Tuning a minibinder against a Chloroflexota NTPase

An exposed strand on a protein surface poses an awkward chemical problem. Its backbone offers hydrogen bonds that water already satisfies, and a binder has to replace that water while accommodating the greasy and charged side chains nearby. This site on an NTPase from Chloroflexota presented such a mixture, with helices and loops flanking the strand.

The target sequence was: MNIIVTGRVGVGKTTLCEKVVELARSRGYSCGGILTPKAPDEGIIIVDVQTGERKPLASINEIYQGPRTDRYFFNPEAIEFGNKAIDGAVSSDILLVDEVGHLELRGEGFAKALEIVRAGKVKNSILVIRRKLLPAFLARLGSEVTTVETTINNRDRLPQKIGKLLRLSEIN

The 63-residue minibinder started as: HIDWKKHNTQIINMNDFGDVGYILIKGKKDGIDYIKLQNEKTDKSKLYEYDSKKEDFILVEEK

Predicted structure:
């Protein structure tokens, strides 16, 4: 099953994905891919879901030579790290890619994840996509996708709801 | 083919969810493209099917 987690910036989409990983693992399911929590310095950290290894992904300062968006300068080694984590996660029960955005619309960053999902190469996927960019990604992902909107009101209910959408067995 | 950007935006905007949130299922069944829109809290849903003659998604079921 292919899921898009959407919502406004700062609503807690990364925290939601962390809770989904915890739930899935508690049920015996394997998870892989990437998560991108905020760093204390207004930058972005990338986390390999399988290994827990972390690297600095992006900064608001021009300290990296990789691709850039309006707000961030990206670390090319961290992009390579994230793409290796995504490739390694194809065999997992759940591939998580947090977040796809403007770089990926340009075919940069983690854009390979879109083809992996579109081609049905994974059992289950979760892509995190900002609400504003959602229509552009729906055009690219093709057939069956389920979109879940994250809000401050519902975010605490969503891990269980996503678990049900993925048909993660509850014990008992 | 189908203008997903247009139709997805229109269907969500027609259904004010505020801070409750939605679940939107896009799929194909028996050759027919559909959108199922659910209220996340109540699980109430609307099913829209694509009508190629009208070039639009038509509400066919409410639960």
């Amino acid at each position: 099953m292919n899921i898009i987690v959407t919502g406004r910036v700062g609503v807690g989409k990364t925290t939601l994905c962390e809770k989904v990983v915890e739930l899935a693992r508690s049920r015996g399911y394997s998870c892989g891919g990437i998560l991108t929590p905020k760093a204390p310095d207004e930058g972005i950290i990338i986390v390999d879901v399988q290994t827990g290894e972390r690297k600095p992904l992006a900064s608001i300062n021009e300290i990296y030579q990789g691709p850039r968006t309006d707000r961030y300068f990206f670390n090319p080694e961290a992009i390579e790290f994230g793409n290796k984590a995504i490739d390694g996660a194809v065999s997992s029960d759940i591939l998580l890619v947090d977040e796809v955005g403007h770089l990926e619309l340009r075919g940069e960053g983690f854009a390979k994840a879109l083809e992996i999902v579109r081609a049905g190469k994974v059992k289950n996927s979760i892509l995190v996509i900002r609400r504003k960019l959602l229509p552009a990604f729906l055009a690219r992902l093709g057939s069956e996708v389920t979109t879940v909107e994250t809000t401050i009101n519902n975010r605490d209910r969503l891990p269980q709801k996503i678990g049900k959408l993925l048909r993660l067995s509850e014990i008992n | 083919h189908i203008d997903w950007k247009k139709h997805n935006t229109q269907i969500i905007n027609m259904n004010d969810f505020g801070d409750v949130g939605y679940i939107l299922i896009k799929g194909k069944k028996d050759g027919i493209d559909y959108i199922k829109l659910q209220n996340e809290k109540t699980d109430k849903s609307k099913l829209y099917e694509y009508d190629s003659k009208k070039e639009d998604f038509i509400l066919v079921e409410e639960k």

All structures and binding effects here were computed, and none was measured in an experiment. Each design was made from the best one so far, called the template. Swaps were always in the binder, and residues numbered above 100 belong to the target.

The first design swapped G to N at position 27, in the binder's first strand, where glycine only grazed E144. With this modification, predicted affinity fell sharply. The variant could not be placed on the target with confidence, so there were no new contacts to read. Perhaps the strand had no room for a side chain there.

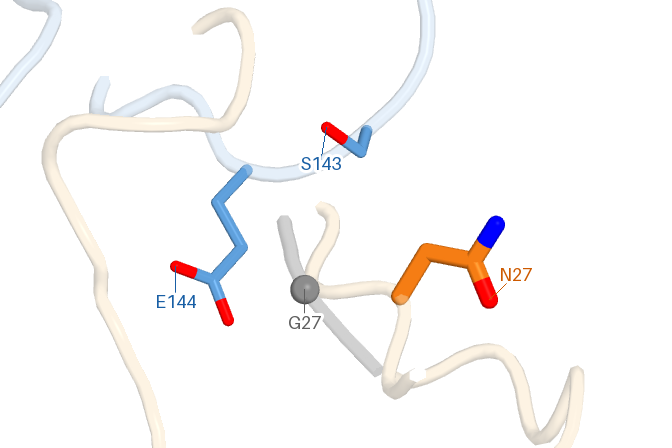
G to N at position 27, overlaid on the template's pose near target S143 and E144, with the old residue gray, the new one orange and the target blue. The close-ups each come from a single predicted structure, whose polar contacts are dashed; a bond that most other predictions lack is treated as absent in the text.

In the same strand, I to N at position 23 replaced a side chain resting against V148 and K161. Per the model, this probably impaired recognition severely. No reliable bound arrangement emerged. A polar amide was likely a poor substitute beside valine and the hydrocarbon stem of lysine.

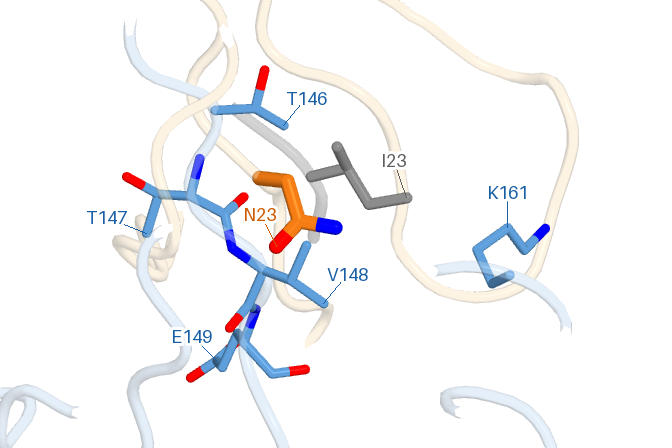
I to N at position 23, overlaid on the template's pose near target T146, V148 and K161.

The next design paired K to E at position 5, in the first helix, with Y to F at position 22, in the first strand. Binder K5 touched P135, while Y22 lay against E149 and paired with its backbone. Predicted binding was stronger than the template's, and both swaps were carried forward.

E5 touched P135 and A136. F22 kept the backbone pairing and also reached R131 and L134. Elsewhere, binder N8 and T9 met P135 and K26 bonded to the L141 backbone, although I23 and D43 lost their hold on K161. Removing the hydroxyl may have let the ring settle against nonpolar surface, but neither swap was tested alone.

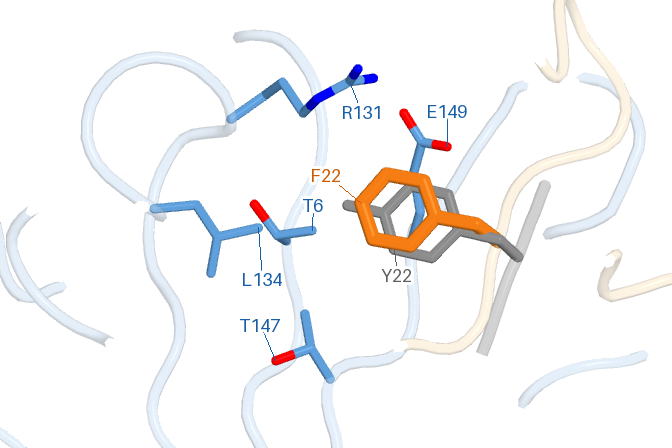
Y to F at position 22, with target T6, R131, L134, T147 and E149.

V to S at position 20 altered a loop residue whose backbone hydrogen-bonded to N154. Engineered into the template, the swap roughly preserved predicted binding and was not kept. Serine made the same bond, which presumably did not need valine's side chain, while binder K41 lost contact with R157.

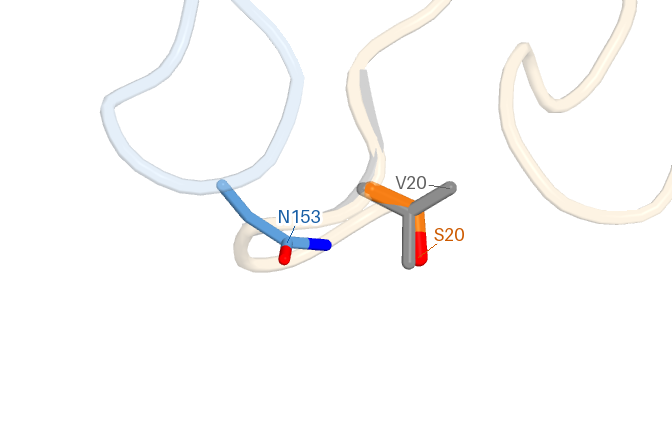
V to S at position 20, beside target N153.

L to I at position 37 changed a second-strand residue with no steady target contact. The variant showed improved binding in the model and became the template. Isoleucine made no steady contact either, and binder K41 slipped away from R157. The contacts did not explain the gain.

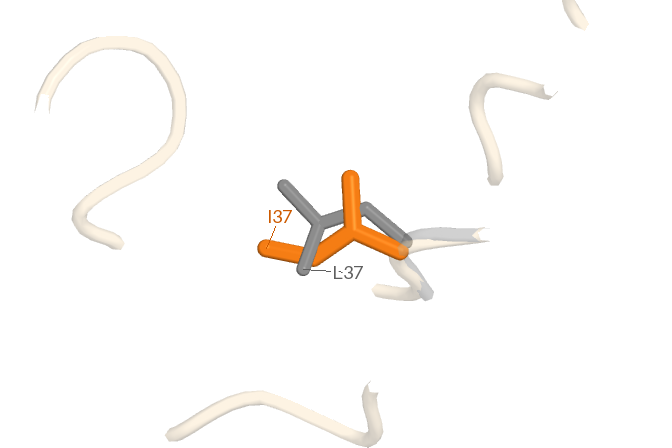
L to I at position 37, with no target residue close enough to show.

L to V at position 24 came together with E to Y at position 40. Binder L24 paired backbones with T147, while E40, in a loop, touched L158 and formed salt bridges with R157 and K161. Through these swaps, computed affinity fell steeply, and the template stayed.

V24 retained the pairing. Y40 lay against N154, L158 and K161 without salt bridges, and binder D16 ended up near the like-charged E149. The bulky ring, that repulsion or the shorter valine could each have contributed.

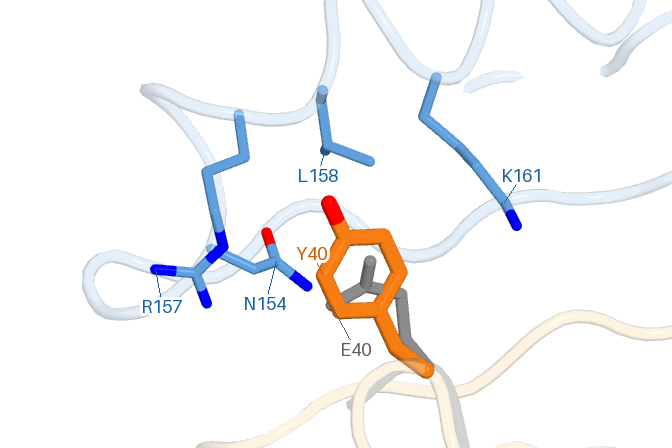
E to Y at position 40, with target N154, R157, L158 and K161.

Another pair was T to I at position 9 and I to T at position 25. On the binder's helix, T9 touched P135, and on its strand, I25 brushed V145 and T146. The model suggested that the pair probably impaired recognition. I9 still touched P135 and T25 hydrogen-bonded to T146, but binder N8 lost its contacts with P135, among other shifts. The new bond may not have repaid the cost of displacing water, though either swap could have been responsible.

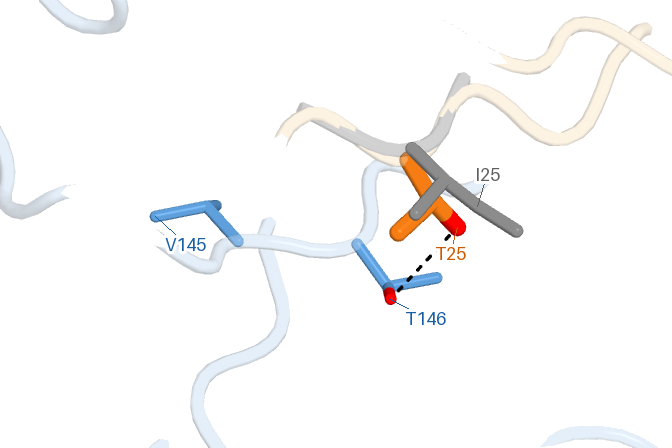
I to T at position 25, beside target V145 and T146.

K to F at position 26 replaced a strand lysine that hydrogen-bonded to the backbones of L138 and G142 and paired its own backbone with V145. This variant's modelled binding was weaker than the template's. Phenylalanine leaned on L138 but made none of those bonds, and the binder's helix lost contacts with L134 and P135. Lysine's ammonium group probably suited the backbone carbonyls at the end of this target helix, to which a phenyl ring could donate no comparable bond.

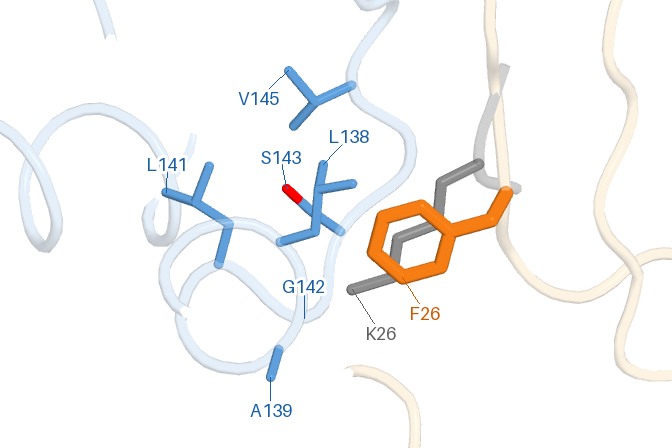
K to F at position 26, with target L138, L141, G142 and V145.

D to N at position 19 removed the charge from a loop residue that touched N153 and bonded through its backbone to T151. Built into the template, it preserved expected binding and was not adopted. Asparagine kept both interactions, suggesting that the charge mattered little.

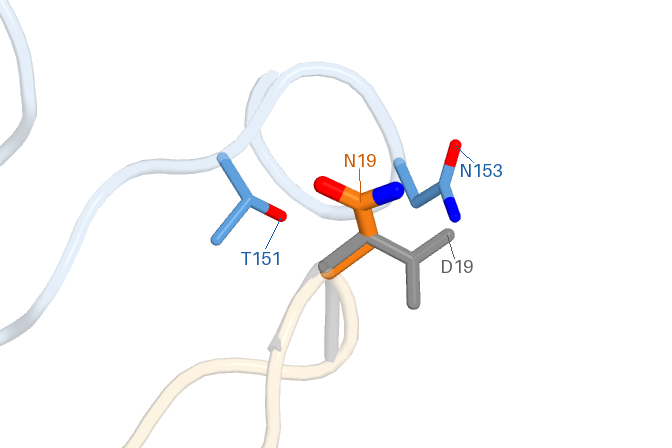
D to N at position 19, beside target T151 and N153.

Back on the helix, N to I at position 8 replaced an amide that bonded to the P135 backbone and sat against P135 and L138. The variant showed improved predicted binding and became the template. Isoleucine gave up the hydrogen bond but kept both neighbours, whose nonpolar surfaces probably suited it better. Binder I25, K28 and K41 gained contacts with T146, E144 and R157 respectively, while T9 and I12 eased away from the target.

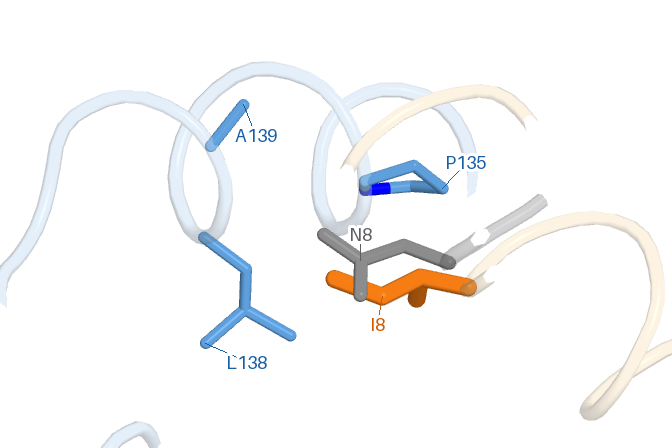
N to I at position 8, with target P135, L138 and A139.

I to Y at position 12 was combined with V to L at position 20. In the binder's helix, I12 skimmed R131 and L134, while V20 made its backbone bond to N154. With the binder modified this way, predicted affinity fell.

Y12 touched and hydrogen-bonded to R131, and L20 kept the backbone bond. Binder F22 traded R131 for target T6, and binder E40 and D43 lost some contact with R157 and K161. Tyrosine may have competed with F22 for the arginine, but its effect was not isolated.

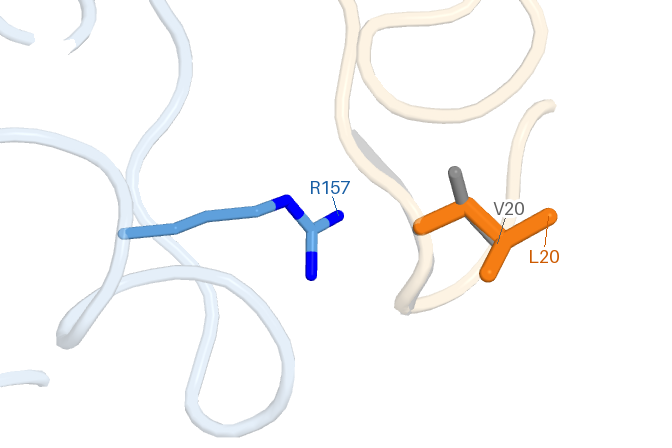
V to L at position 20, near target R157.

I to N at position 23 returned, now with Y to A at position 34 in the second strand. In this template, I23 only lightly touched T146, T147, V148 and K161, and Y34 grazed E144. Per the model, recognition was probably much impaired. N23 bonded to T146, A34 had no steady partner, and binder D19 and V20 lost their bonds to T151 and N154. Given the earlier single swap, asparagine was the likelier cause, though alanine may have added to it.

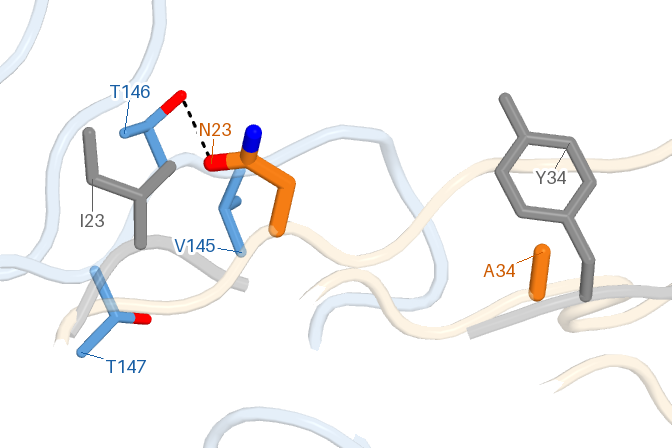
I to N at position 23 and Y to A at position 34, with the template overlaid on the new pose near target V145, T146 and T147.

E to L at position 40 removed the glutamate that bridged to R157 and K161 and touched N154 and L158. Predicted binding was on par with that of the template, which was retained. Leucine made only glancing contacts, and binder K41 and D43 lost theirs with R157 and K161. These salt bridges apparently added little overall, so lost charge alone was unlikely to explain the earlier design containing Y40.

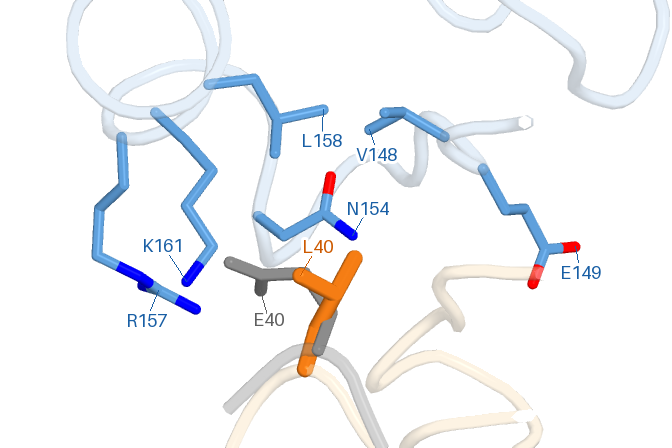
E to L at position 40, with target N154, R157, L158 and K161.

V to S at position 20 was then tried in the current template, where valine's backbone still bonded to N154. The swap preserved computed binding and was set aside. Binder F22 gained target T6 and binder D43 lost K161, but serine held the backbone bond, again probably the important feature.

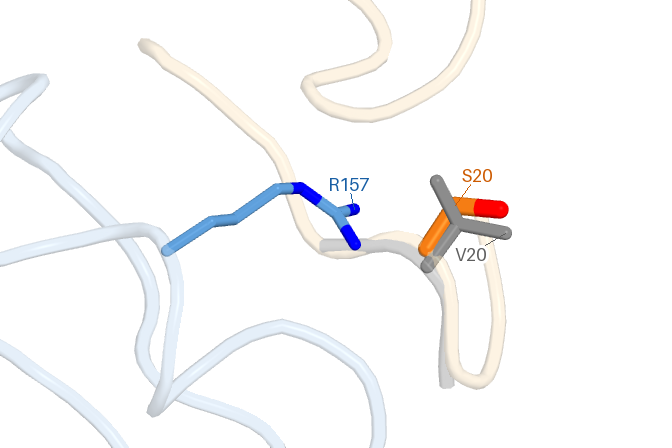
V to S at position 20, near target R157.

K to Y at position 41 changed a loop residue lying against R157. The variant showed essentially unchanged binding in the model. Tyrosine lay against the same arginine, suggesting that either side chain could supply that surface, while binder D43 lost its salt bridge.

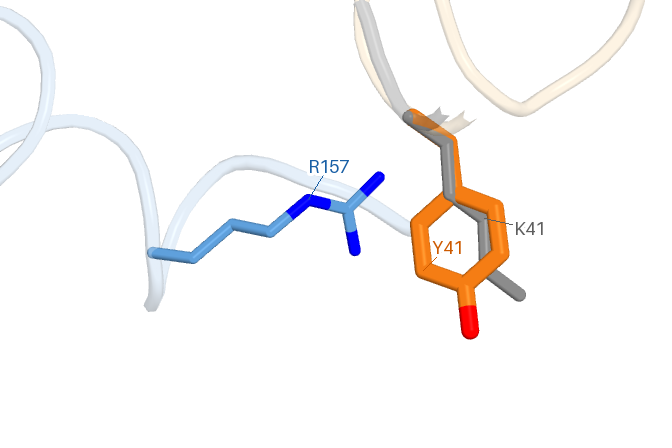
K to Y at position 41, beside target R157.

K to E at position 28 reversed the charge of a first-strand residue whose backbone bonded to E144. Through this change, predicted affinity held steady. The bond survived, and the two glutamates presumably kept their charges apart.

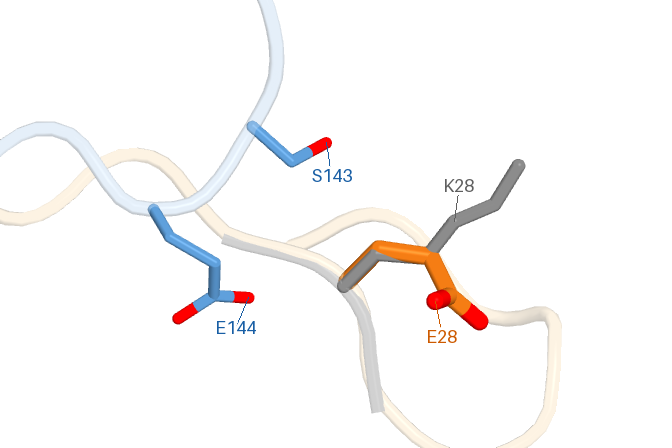
K to E at position 28, beside target S143 and E144.

E to R at position 5 accompanied E to Q at position 40. Binder E5 rested on P135 and A136, and E40 bridged to R157 and K161. According to the model, the pair probably left recognition intact.

R5 kept the same neighbours, and Q40 hydrogen-bonded to K161 and the E149 backbone. Binder D16 gained a salt bridge with R131, while F22, K41 and D43 lost contacts. Neither position seemed to require an acid, although opposing effects could have cancelled.

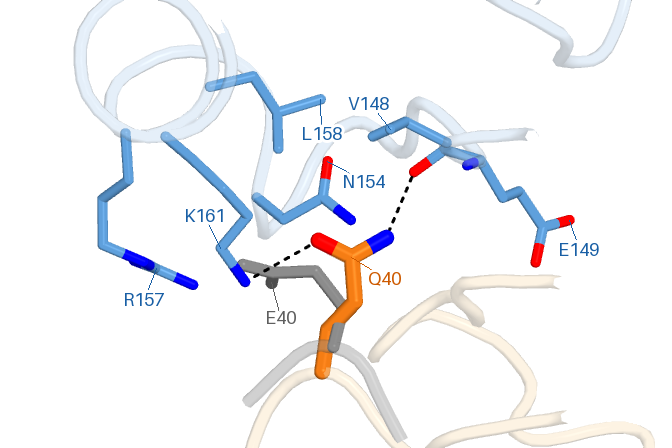
E to Q at position 40, with target E149, R157 and K161.

K to F at position 28 revisited the lysine whose backbone bonded to E144. This variant's expected binding matched the template's, and it was not kept. Phenylalanine made the same bond, as glutamate had, suggesting that this position worked mainly through its backbone.

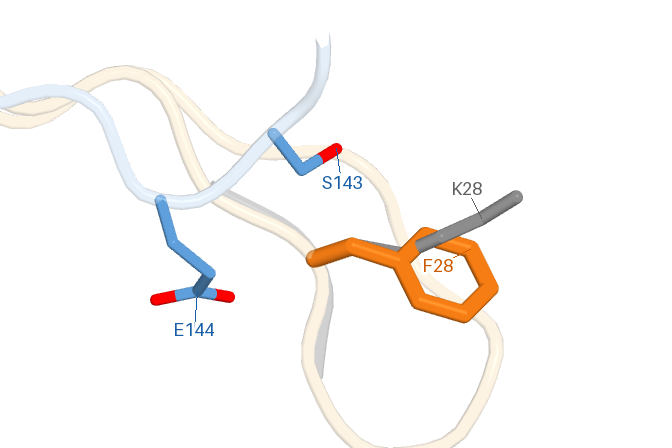
K to F at position 28, beside target S143 and E144.

The best design carried K to E at position 5, N to I at position 8, Y to F at position 22 and L to I at position 37. It was predicted to bind far better than the start, with a confidently modelled interface.

Its sequence was: HIDWEKHITQIINMNDFGDVGFILIKGKKDGIDYIKIQNEKTDKSKLYEYDSKKEDFILVEEK

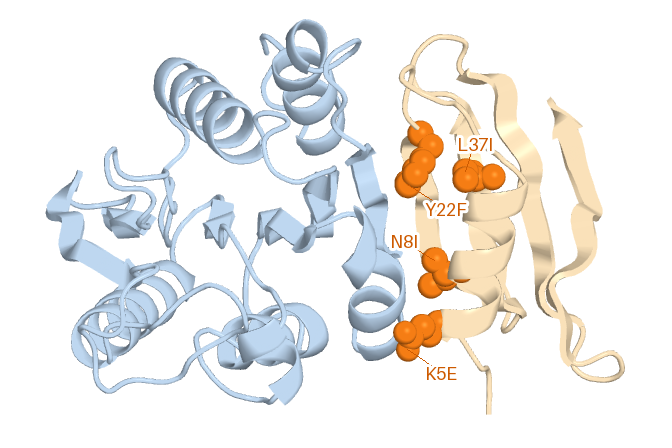
The final complex, with the target pale blue, the binder pale orange and the side chains changed from the start shown as orange spheres.

The predictions favored a binder strand that paired with the target's backbone from E144 to E149 through positions 22, 24 and 26. Along it, they preferred nonpolar isoleucine at 23, lysine at 26 to reach backbone carbonyls, and glycine at 27. They also favored isoleucine at 8 against P135 and L138, isoleucine at 37 for unexplained reasons, and phenylalanine at 22 against R131 and L134, though that ring was only introduced alongside E5.

Binder positions 19, 20 and 28, which bonded through their backbones, tolerated the single swaps tried, as did 40 and 41. The predictions argued against asparagine at 23 or 27 and phenylalanine at 26. Less certainly, because each came with a second swap, they also argued against tyrosine at 12 or 40 and threonine at 25.